Biochemist: A loop tryptophan stands out in this site on an archaeal AsnC/Lrp ligand binding domain-containing transcription regulator.

The target sequence is: MEISYVLIVSEMGSEQHVIERLQMIDEIKDVNRVWGAYDVVIKVVGPTSDAVRKIIQEKIRTIDGIKTTISLMISR

The starting nanobody is: ELQLVESGGGLVQAGGSLTVSCAASGDINAILLSGWSRQAPGKERELVAEILQLGITNYADTVKGRFTISRDNAKNTLYLQMNSLKPEDTAMYYCAALIVNSGYVRETHWGQGTQVTVSG

In silico complex, binder last:
């Protein structure tokens, strides 16, 4: 199993909508608000690194109200 | 228990420089994001600077070009180099980090901070 942490900046006023849509995605195991320049951090889990990248591209980055995503990796 | 300890504050003259530090200790799997905020008396706490795991940085407009955030991953220590200090930089400086611990994302705020006073 591969894990990526993704930091998300949402459009102003869309933060709650973005959180609600993220919570509907099975591969997202953790959704937390973050203080600072970013609004939300999520934990994305998949069987391979390629699967995780596809989840981010196809299920996360397609959510209306997301401005920016930055993927962070954890050394295992 | 996870702890963040701020240090390095003090009194400095306008135009001077100071480095503040934040040492992290405890059971830490990773630090995803860490940063500094500050609060002056009678004002709201504001973001000063933050640094992501990959070295991407963000700065408040009021400190760009004067402050530099950095991290020593071997020591789990965050630094803020403050140059060309102004009286309006006077504040209590707090560090925070977004840390993975036991598979959970956690955010830790340090309670006491470190005071920076810039005299004029």
């Amino acid at each position: 199993m591969e894990i990526s942490y993704v930091l998300i900046v949402s459009e102003m006023g869309s933060e709650q909508h973005v959180i609600e849509r993220l919570q509907m995605i099975d591969e997202i195991k953790d959704v937390n608000r973050v203080w600072g320049a970013y609004d939300v951090v999520i934990k994305v889990v998949g069987p391979t690194s390629d699967a995780v990248r596809k989840i981010i591209q196809e299920k996360i980055r397609t959510i209306d109200g997301i401005k920016t995503t930055i993927s962070l990796m954890i050394s295992r | 228990e996870l702890q963040l300890v701020e240090s390095g504050g003090g009194l400095v003259q306008a135009g001077g420089s100071l480095t503040v530090s934040c040492a992290a200790s405890g059971d830490i799997n990773a630090i995803l994001l860490s940063g500094w905020s500050r609060q002056a008396p009678g004002k709201e706490r504001e973001l000063v600077a933050e640094i992501l795991q990959l070295g991407i940085t963000n700065y408040a407009d009021t400190v760009k070009g004067r402050f530099t955030i950095s991290r020593d991953n071997a020591k789990n220590t965050l630094y803020l180099q403050m140059n060309s200090l102004k009286p309006e930089d006077t504040a209590m400086y707090y560090c925070a980090a977004l840390i993975v611990n036991s598979g959970y994302v956690r955010e830790t705020h340090w309670g006491q901070g470190t005071q920076v006073t810039v005299s004029g």

How should I read the comparisons?

Structural biologist: Structures and binding effects alike are computed rather than measured, so they could be mistaken. Each mutant is made from, and compared with, the best design so far, called the reference. Numbering runs sequentially along each chain, without an antibody scheme.

Biochemist: Hypothetically, would p.Leu32Lys in CDR1 make binding worse or better?

Structural biologist: Worse, by prediction. Binder Leu32 rests against target Tyr5, Leu72 and Ile74, whereas the lysine mutant cannot be placed reliably. That greasy patch probably dislikes a charge. The reference stays.

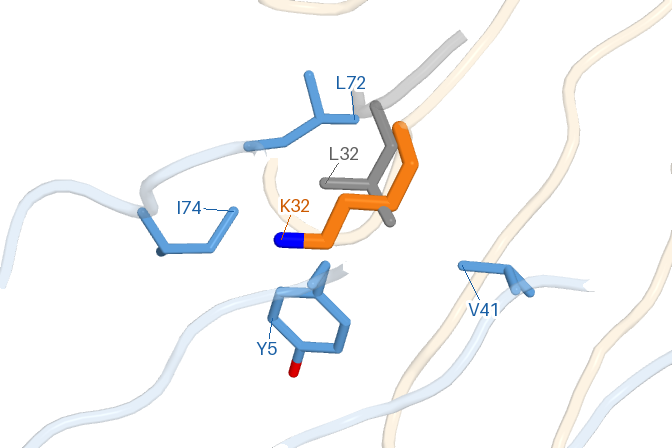
Here p.Leu32Lys is overlaid on the reference pose, with the old side chain gray, the new one orange, and target Tyr5, Val41, Leu72 and Ile74 blue. Here and below, any dashes link polar atoms that lie close in one sampled model; the text counts only contacts that most of the models share.

Biochemist: Is p.Gln53Leu in CDR2 bad news for binding?

Structural biologist: No, the predicted news is neutral. Glutamine hydrogen-bonds to the backbone of target Met73, while leucine leans on target Leu72, and binder Glu107 picks up target Trp35. Packing may offset the lost bond. Glutamine stays.

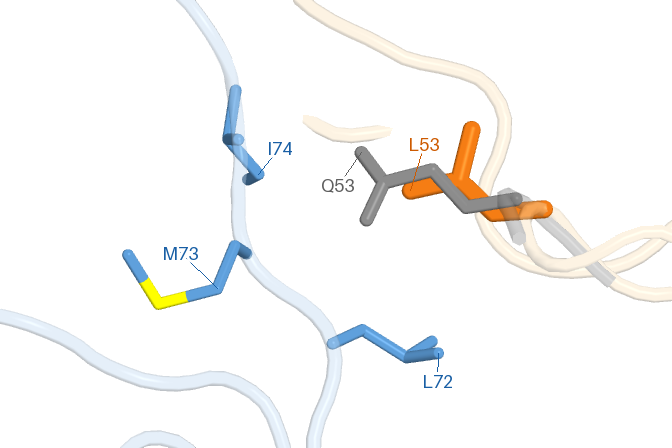
The p.Gln53Leu mutation is shown with target Leu72, Met73 and Ile74.

Biochemist: Would p.Ile56Phe, also in CDR2, be worth keeping?

Structural biologist: Not especially; modelled binding barely changes, so isoleucine remains. Its contact with target Ile70 disappears and the ring finds no lasting partner, though binder Glu107 again meets target Trp35. The lost contact seems dispensable here.

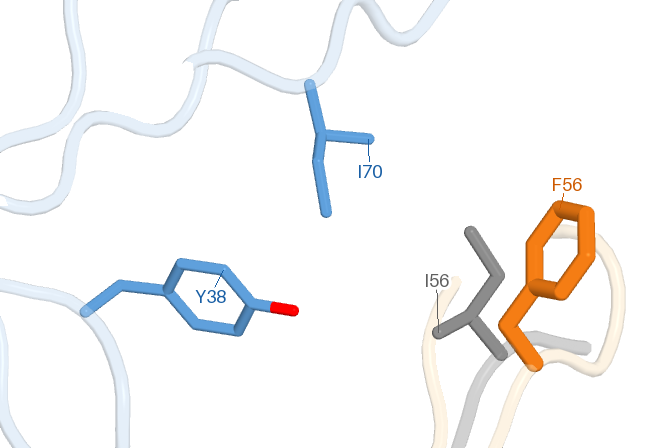
Target Tyr38 and Ile70 appear beside p.Ile56Phe.

Biochemist: Which way does binding move with p.Val105Trp in CDR3?

Structural biologist: Upward in the prediction, making this the reference. Valine reaches only target Tyr5; tryptophan keeps that and adds target Asp30, Asn32 and Val41. Its broad ring plausibly covers more surface, outweighing binder Leu98's lost contact with target Val34.

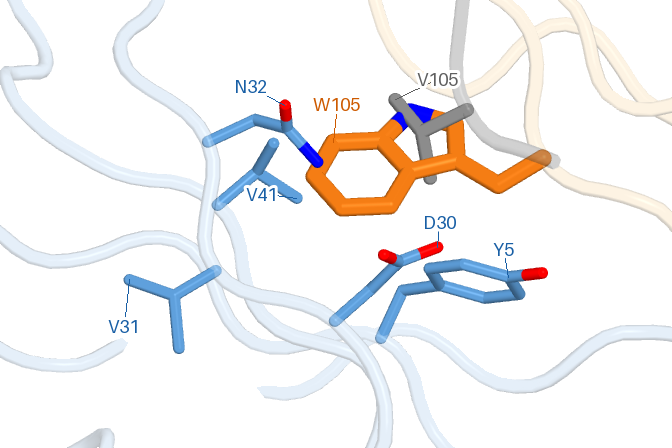
This view shows p.Val105Trp with target Tyr5, Asp30, Asn32 and Val41.

Biochemist: Would p.Leu98Phe in the same loop help or hurt?

Structural biologist: It is expected to hurt, so leucine stays. In this reference it contacts target Trp35 and Val41; phenylalanine keeps Val41 but trades Trp35 for Val34. The rigid ring may fit that space less well.

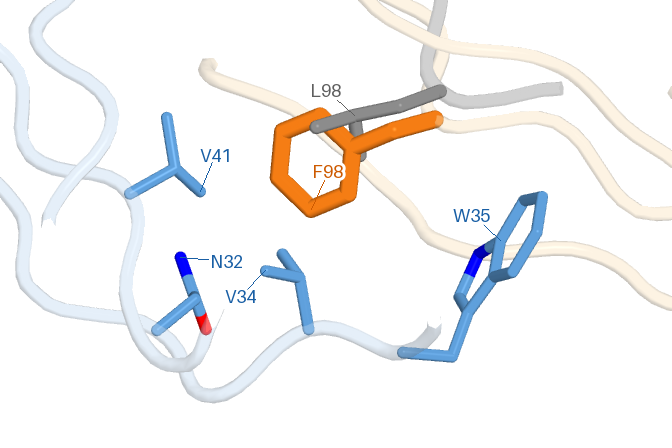
Target Asn32, Val34, Trp35 and Val41 accompany p.Leu98Phe.

Biochemist: Does p.Glu50Tyr in CDR2 spell trouble?

Structural biologist: Yes, predicted binding suffers badly, and the mutant is dropped. Glutamate lies against target Gly36, Ala37 and Tyr38 and hydrogen-bonds to the Ala37 backbone. Tyrosine yields no trustworthy arrangement, perhaps because its bulk cannot match that close polar fit.

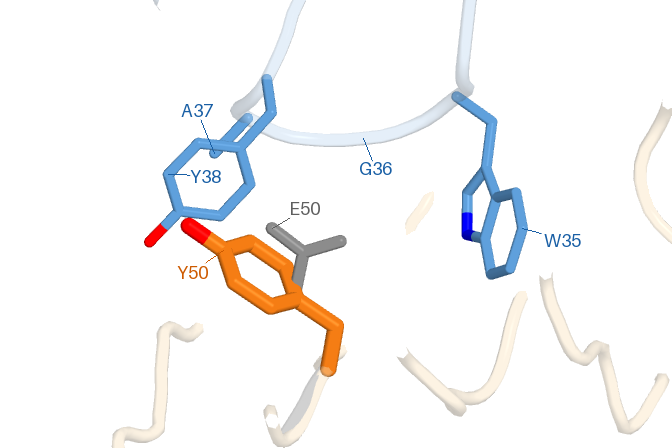
Here p.Glu50Tyr is overlaid on the reference pose beside target Trp35, Gly36, Ala37 and Tyr38.

Biochemist: If p.Asn29Leu were adopted in CDR1, would it earn its place?

Structural biologist: Yes, computed binding improves, and it becomes the reference. Asparagine only grazes target Ile74, Ser75 and Arg76, whereas leucine settles against Ile74, probably a better hydrophobic match. Binder Leu33 also gains contact with target Tyr38.

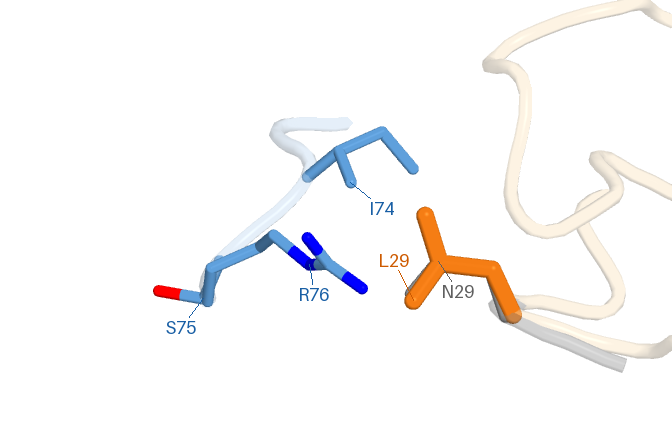
The p.Asn29Leu mutation is shown with target Ile74, Ser75 and Arg76.

Biochemist: In which direction does p.Asn58Met in CDR2 take binding?

Structural biologist: Sharply downward in the model, so asparagine stays. Both residues contact target Ala37, but methionine replaces a hydrogen bond to target Tyr38 with simple packing, which may explain the cost. Elsewhere, target Trp35 gains binder Glu50 but loses binder Leu98, and binder Tyr104 loses its backbone bond to target Lys43.

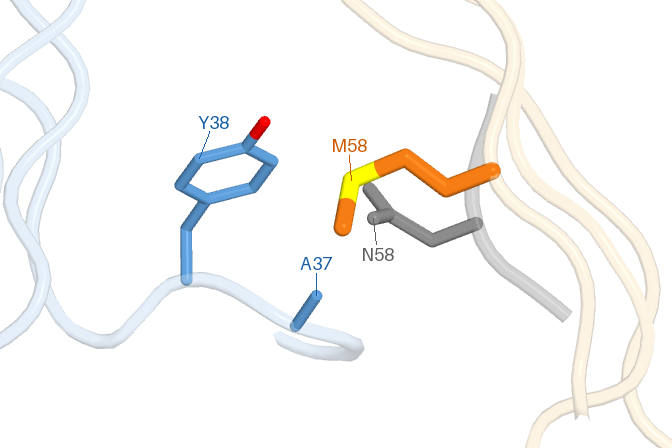
Target Ala37 and Tyr38 appear beside p.Asn58Met.

Biochemist: Would p.Val100Leu in CDR3 make a worse binder or a better one?

Structural biologist: Far worse, by prediction. Valine sits against target Tyr5, and the leucine mutant has no dependable placement. The position may need a short, beta-branched side chain, though no new contacts are available to confirm that. Valine remains.

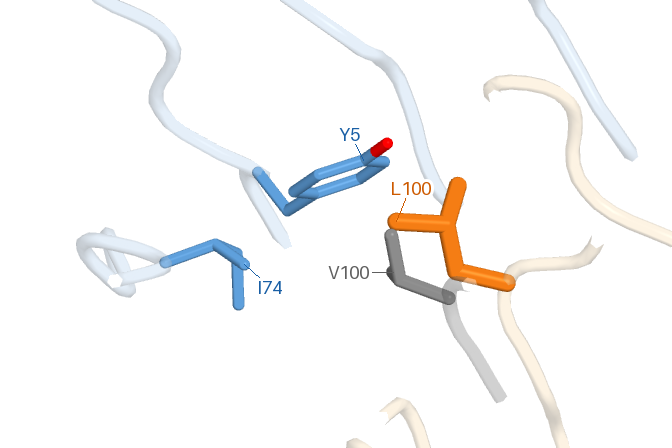
This view shows p.Val100Leu with target Tyr5 and Ile74.

Biochemist: Frankly, is p.Leu52Thr in CDR2 bad news?

Structural biologist: No, very good news: predicted binding rises greatly, giving a new reference. Leucine contacts target Leu7, Tyr38 and Ile70. Threonine keeps only Tyr38, while binder Ile56 takes up target Ile70. Contacts alone don't explain the gain; branching nearer the backbone might suit the local shape.

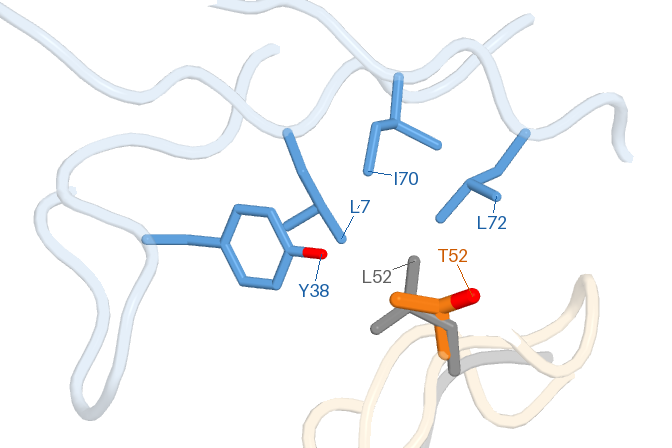
Target Leu7, Tyr38, Ile70 and Leu72 accompany p.Leu52Thr.

Biochemist: Would p.Leu32Asn in CDR1 be worth adopting?

Structural biologist: No, modelled binding declines steeply. Leucine now rests on target Tyr5 and Leu72, and asparagine leaves the complex without a reliable pose. Together with the lysine result, this suggests the patch wants a nonpolar partner.

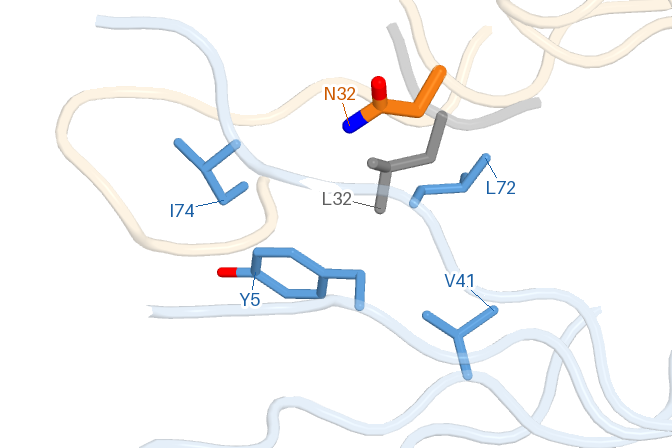
The p.Leu32Asn mutation is shown with target Tyr5, Val41, Leu72 and Ile74.

Biochemist: Which way does p.Arg106Val in CDR3 shift binding?

Structural biologist: Upward, as computed, and it joins the reference. Arginine forms a salt bridge with target Asp30, hydrogen-bonds to target Asn32 and lies against Asn32 and Val41. Valine contacts target Tyr5 instead, while binder Ala30 and Val100 gain target Ile74. That nonpolar packing may be worth more than polar bonds for which water competes.

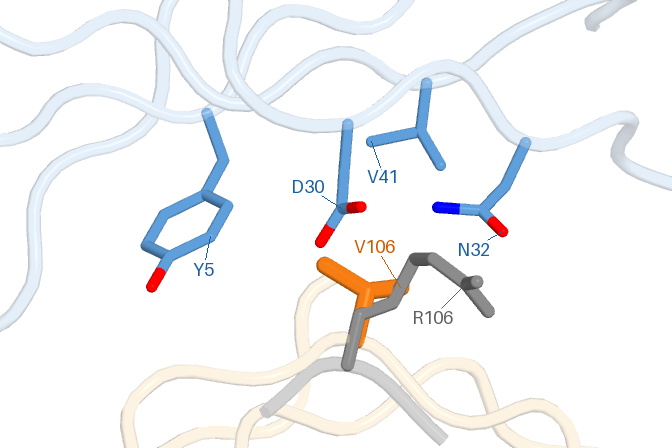
Target Tyr5, Asp30, Asn32 and Val41 appear with p.Arg106Val.

Biochemist: Would p.Gly103Ala in CDR3 weaken binding or strengthen it?

Structural biologist: Neither, according to the prediction. Both residues merely brush target Lys43, so the added methyl seems to have little to act on. Glycine stays.

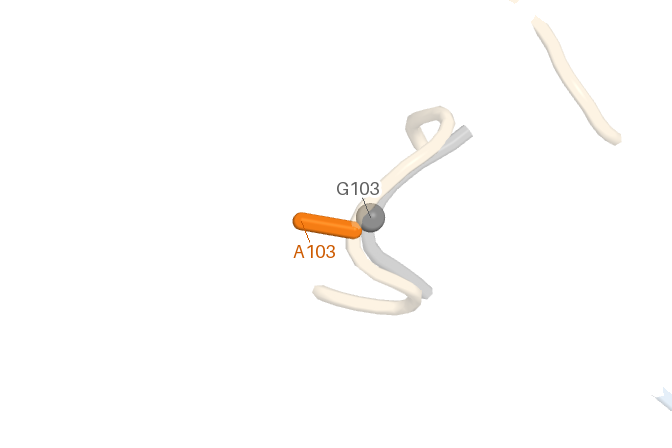
Here p.Gly103Ala appears with no target residue near enough to draw.

Biochemist: Is p.Thr52Ile in CDR2 a problem for binding?

Structural biologist: No, it is predicted to be neutral, and threonine stays. Isoleucine adds target Leu7 and Ile70 to the Tyr38 contact, while binder Ile56 loses Ile70. It thus has leucine's partners without leucine's penalty. Since isoleucine and threonine are both beta-branched, shape probably matters more than polarity.

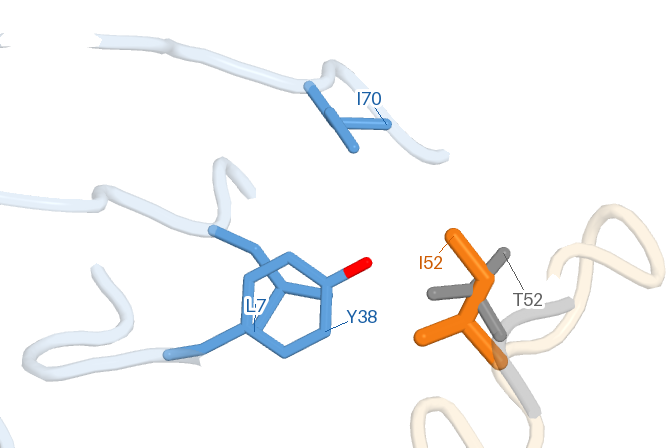
This view shows p.Thr52Ile with target Leu7, Tyr38 and Ile70.

Biochemist: Would p.Leu54Trp in that loop deserve keeping?

Structural biologist: No, expected binding declines. Tryptophan retains leucine's contact with target Leu72, adds target Met73 and hydrogen-bonds to the backbone of target Ser71. Those extra contacts don't account for the decline; its bulk may be awkward to accommodate.

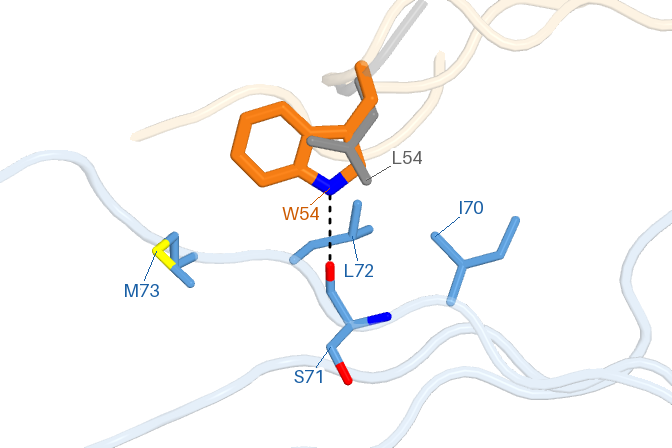
Target Ile70, Ser71, Leu72 and Met73 accompany p.Leu54Trp.

Biochemist: What direction does binding take with p.Tyr104Gly in CDR3?

Structural biologist: No clear change is predicted, so tyrosine remains. Glycine gives up packing against target Ile3 but preserves the backbone hydrogen bonds to target Tyr5 and Lys43. The main chain apparently does the useful work here.

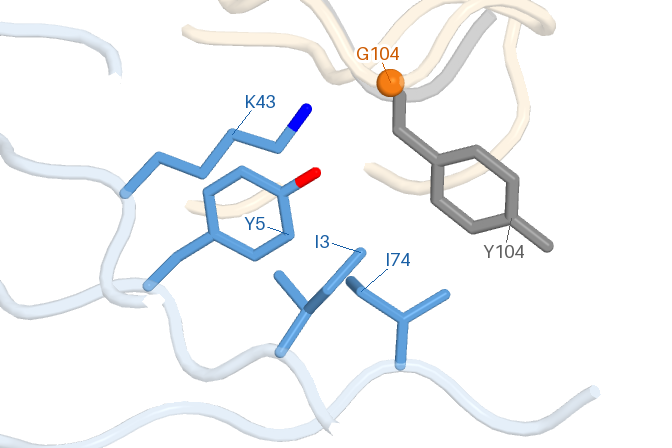
The p.Tyr104Gly mutation is shown with target Ile3, Tyr5, Lys43 and Ile74.

Biochemist: On the present reference, would p.Glu50Tyr be worse or better?

Structural biologist: Far worse again, by prediction. Glutamate's packing against target Gly36 and Tyr38 and its bond to the target Ala37 backbone give way to packing on Ala37 alone. Binder Asn58 loses both target Ala37 and its bond to Tyr38, and binder Leu98 loses target Trp35. The ring seems to unsettle the grip on this whole loop, and glutamate stays.

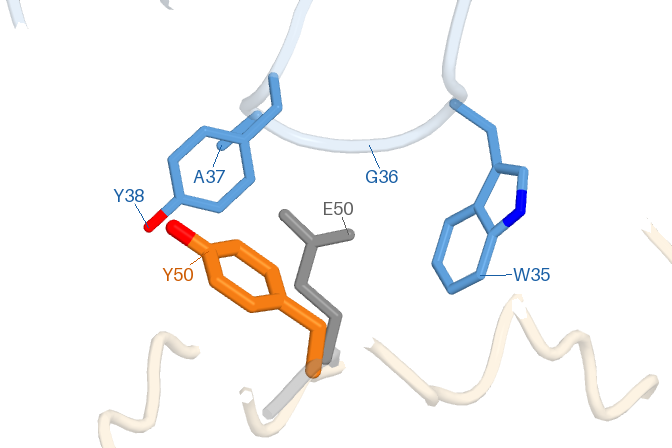
Target Trp35, Gly36, Ala37 and Tyr38 appear beside p.Glu50Tyr.

Biochemist: Which design comes out on top?

Structural biologist: The one carrying p.Asn29Leu, p.Leu52Thr, p.Val105Trp and p.Arg106Val. It is predicted to bind far better than the start, with a confidently modelled interface.

Its sequence is: ELQLVESGGGLVQAGGSLTVSCAASGDILAILLSGWSRQAPGKERELVAEITQLGITNYADTVKGRFTISRDNAKNTLYLQMNSLKPEDTAMYYCAALIVNSGYWVETHWGQGTQVTVSG

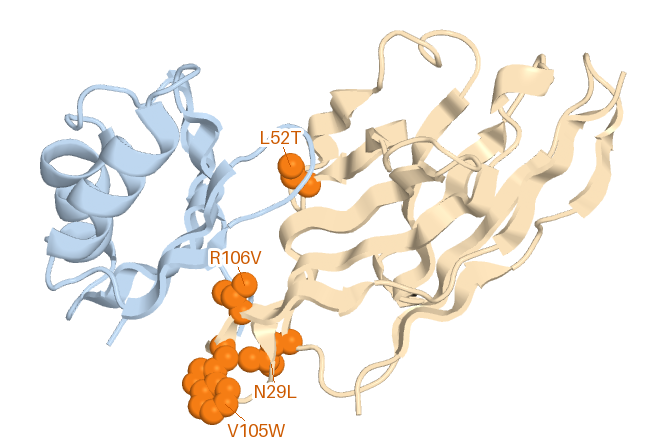
The whole complex shows the target in pale blue and the binder in pale orange, with side chains that differ from the start as orange spheres.

Biochemist: So what does this target want from a binder?

Structural biologist: The predictions favor aliphatic side chains over target Tyr5, Leu72 and Ile74, supplied by binder Leu32, Leu54, Val100 and Val106. At the target loop from Trp35 to Tyr38, they favor hydrogen bonds from binder Glu50 and Asn58, with Leu98 packing alongside. Binder position 52 does best with beta-branched threonine or isoleucine, while position 104 seems to contribute through its backbone. Binder Leu29 and Trp105 are favored when introduced, although neither is a steady contact in the final model, so their lasting role is uncertain.

The predictions argue against polar residues at binder position 32, giving up the hydrogen bonds at 50 and 58, and extra bulk at 54, 98 or 100. They favor side chains that fit the local shape, even when larger ones would touch more of the target.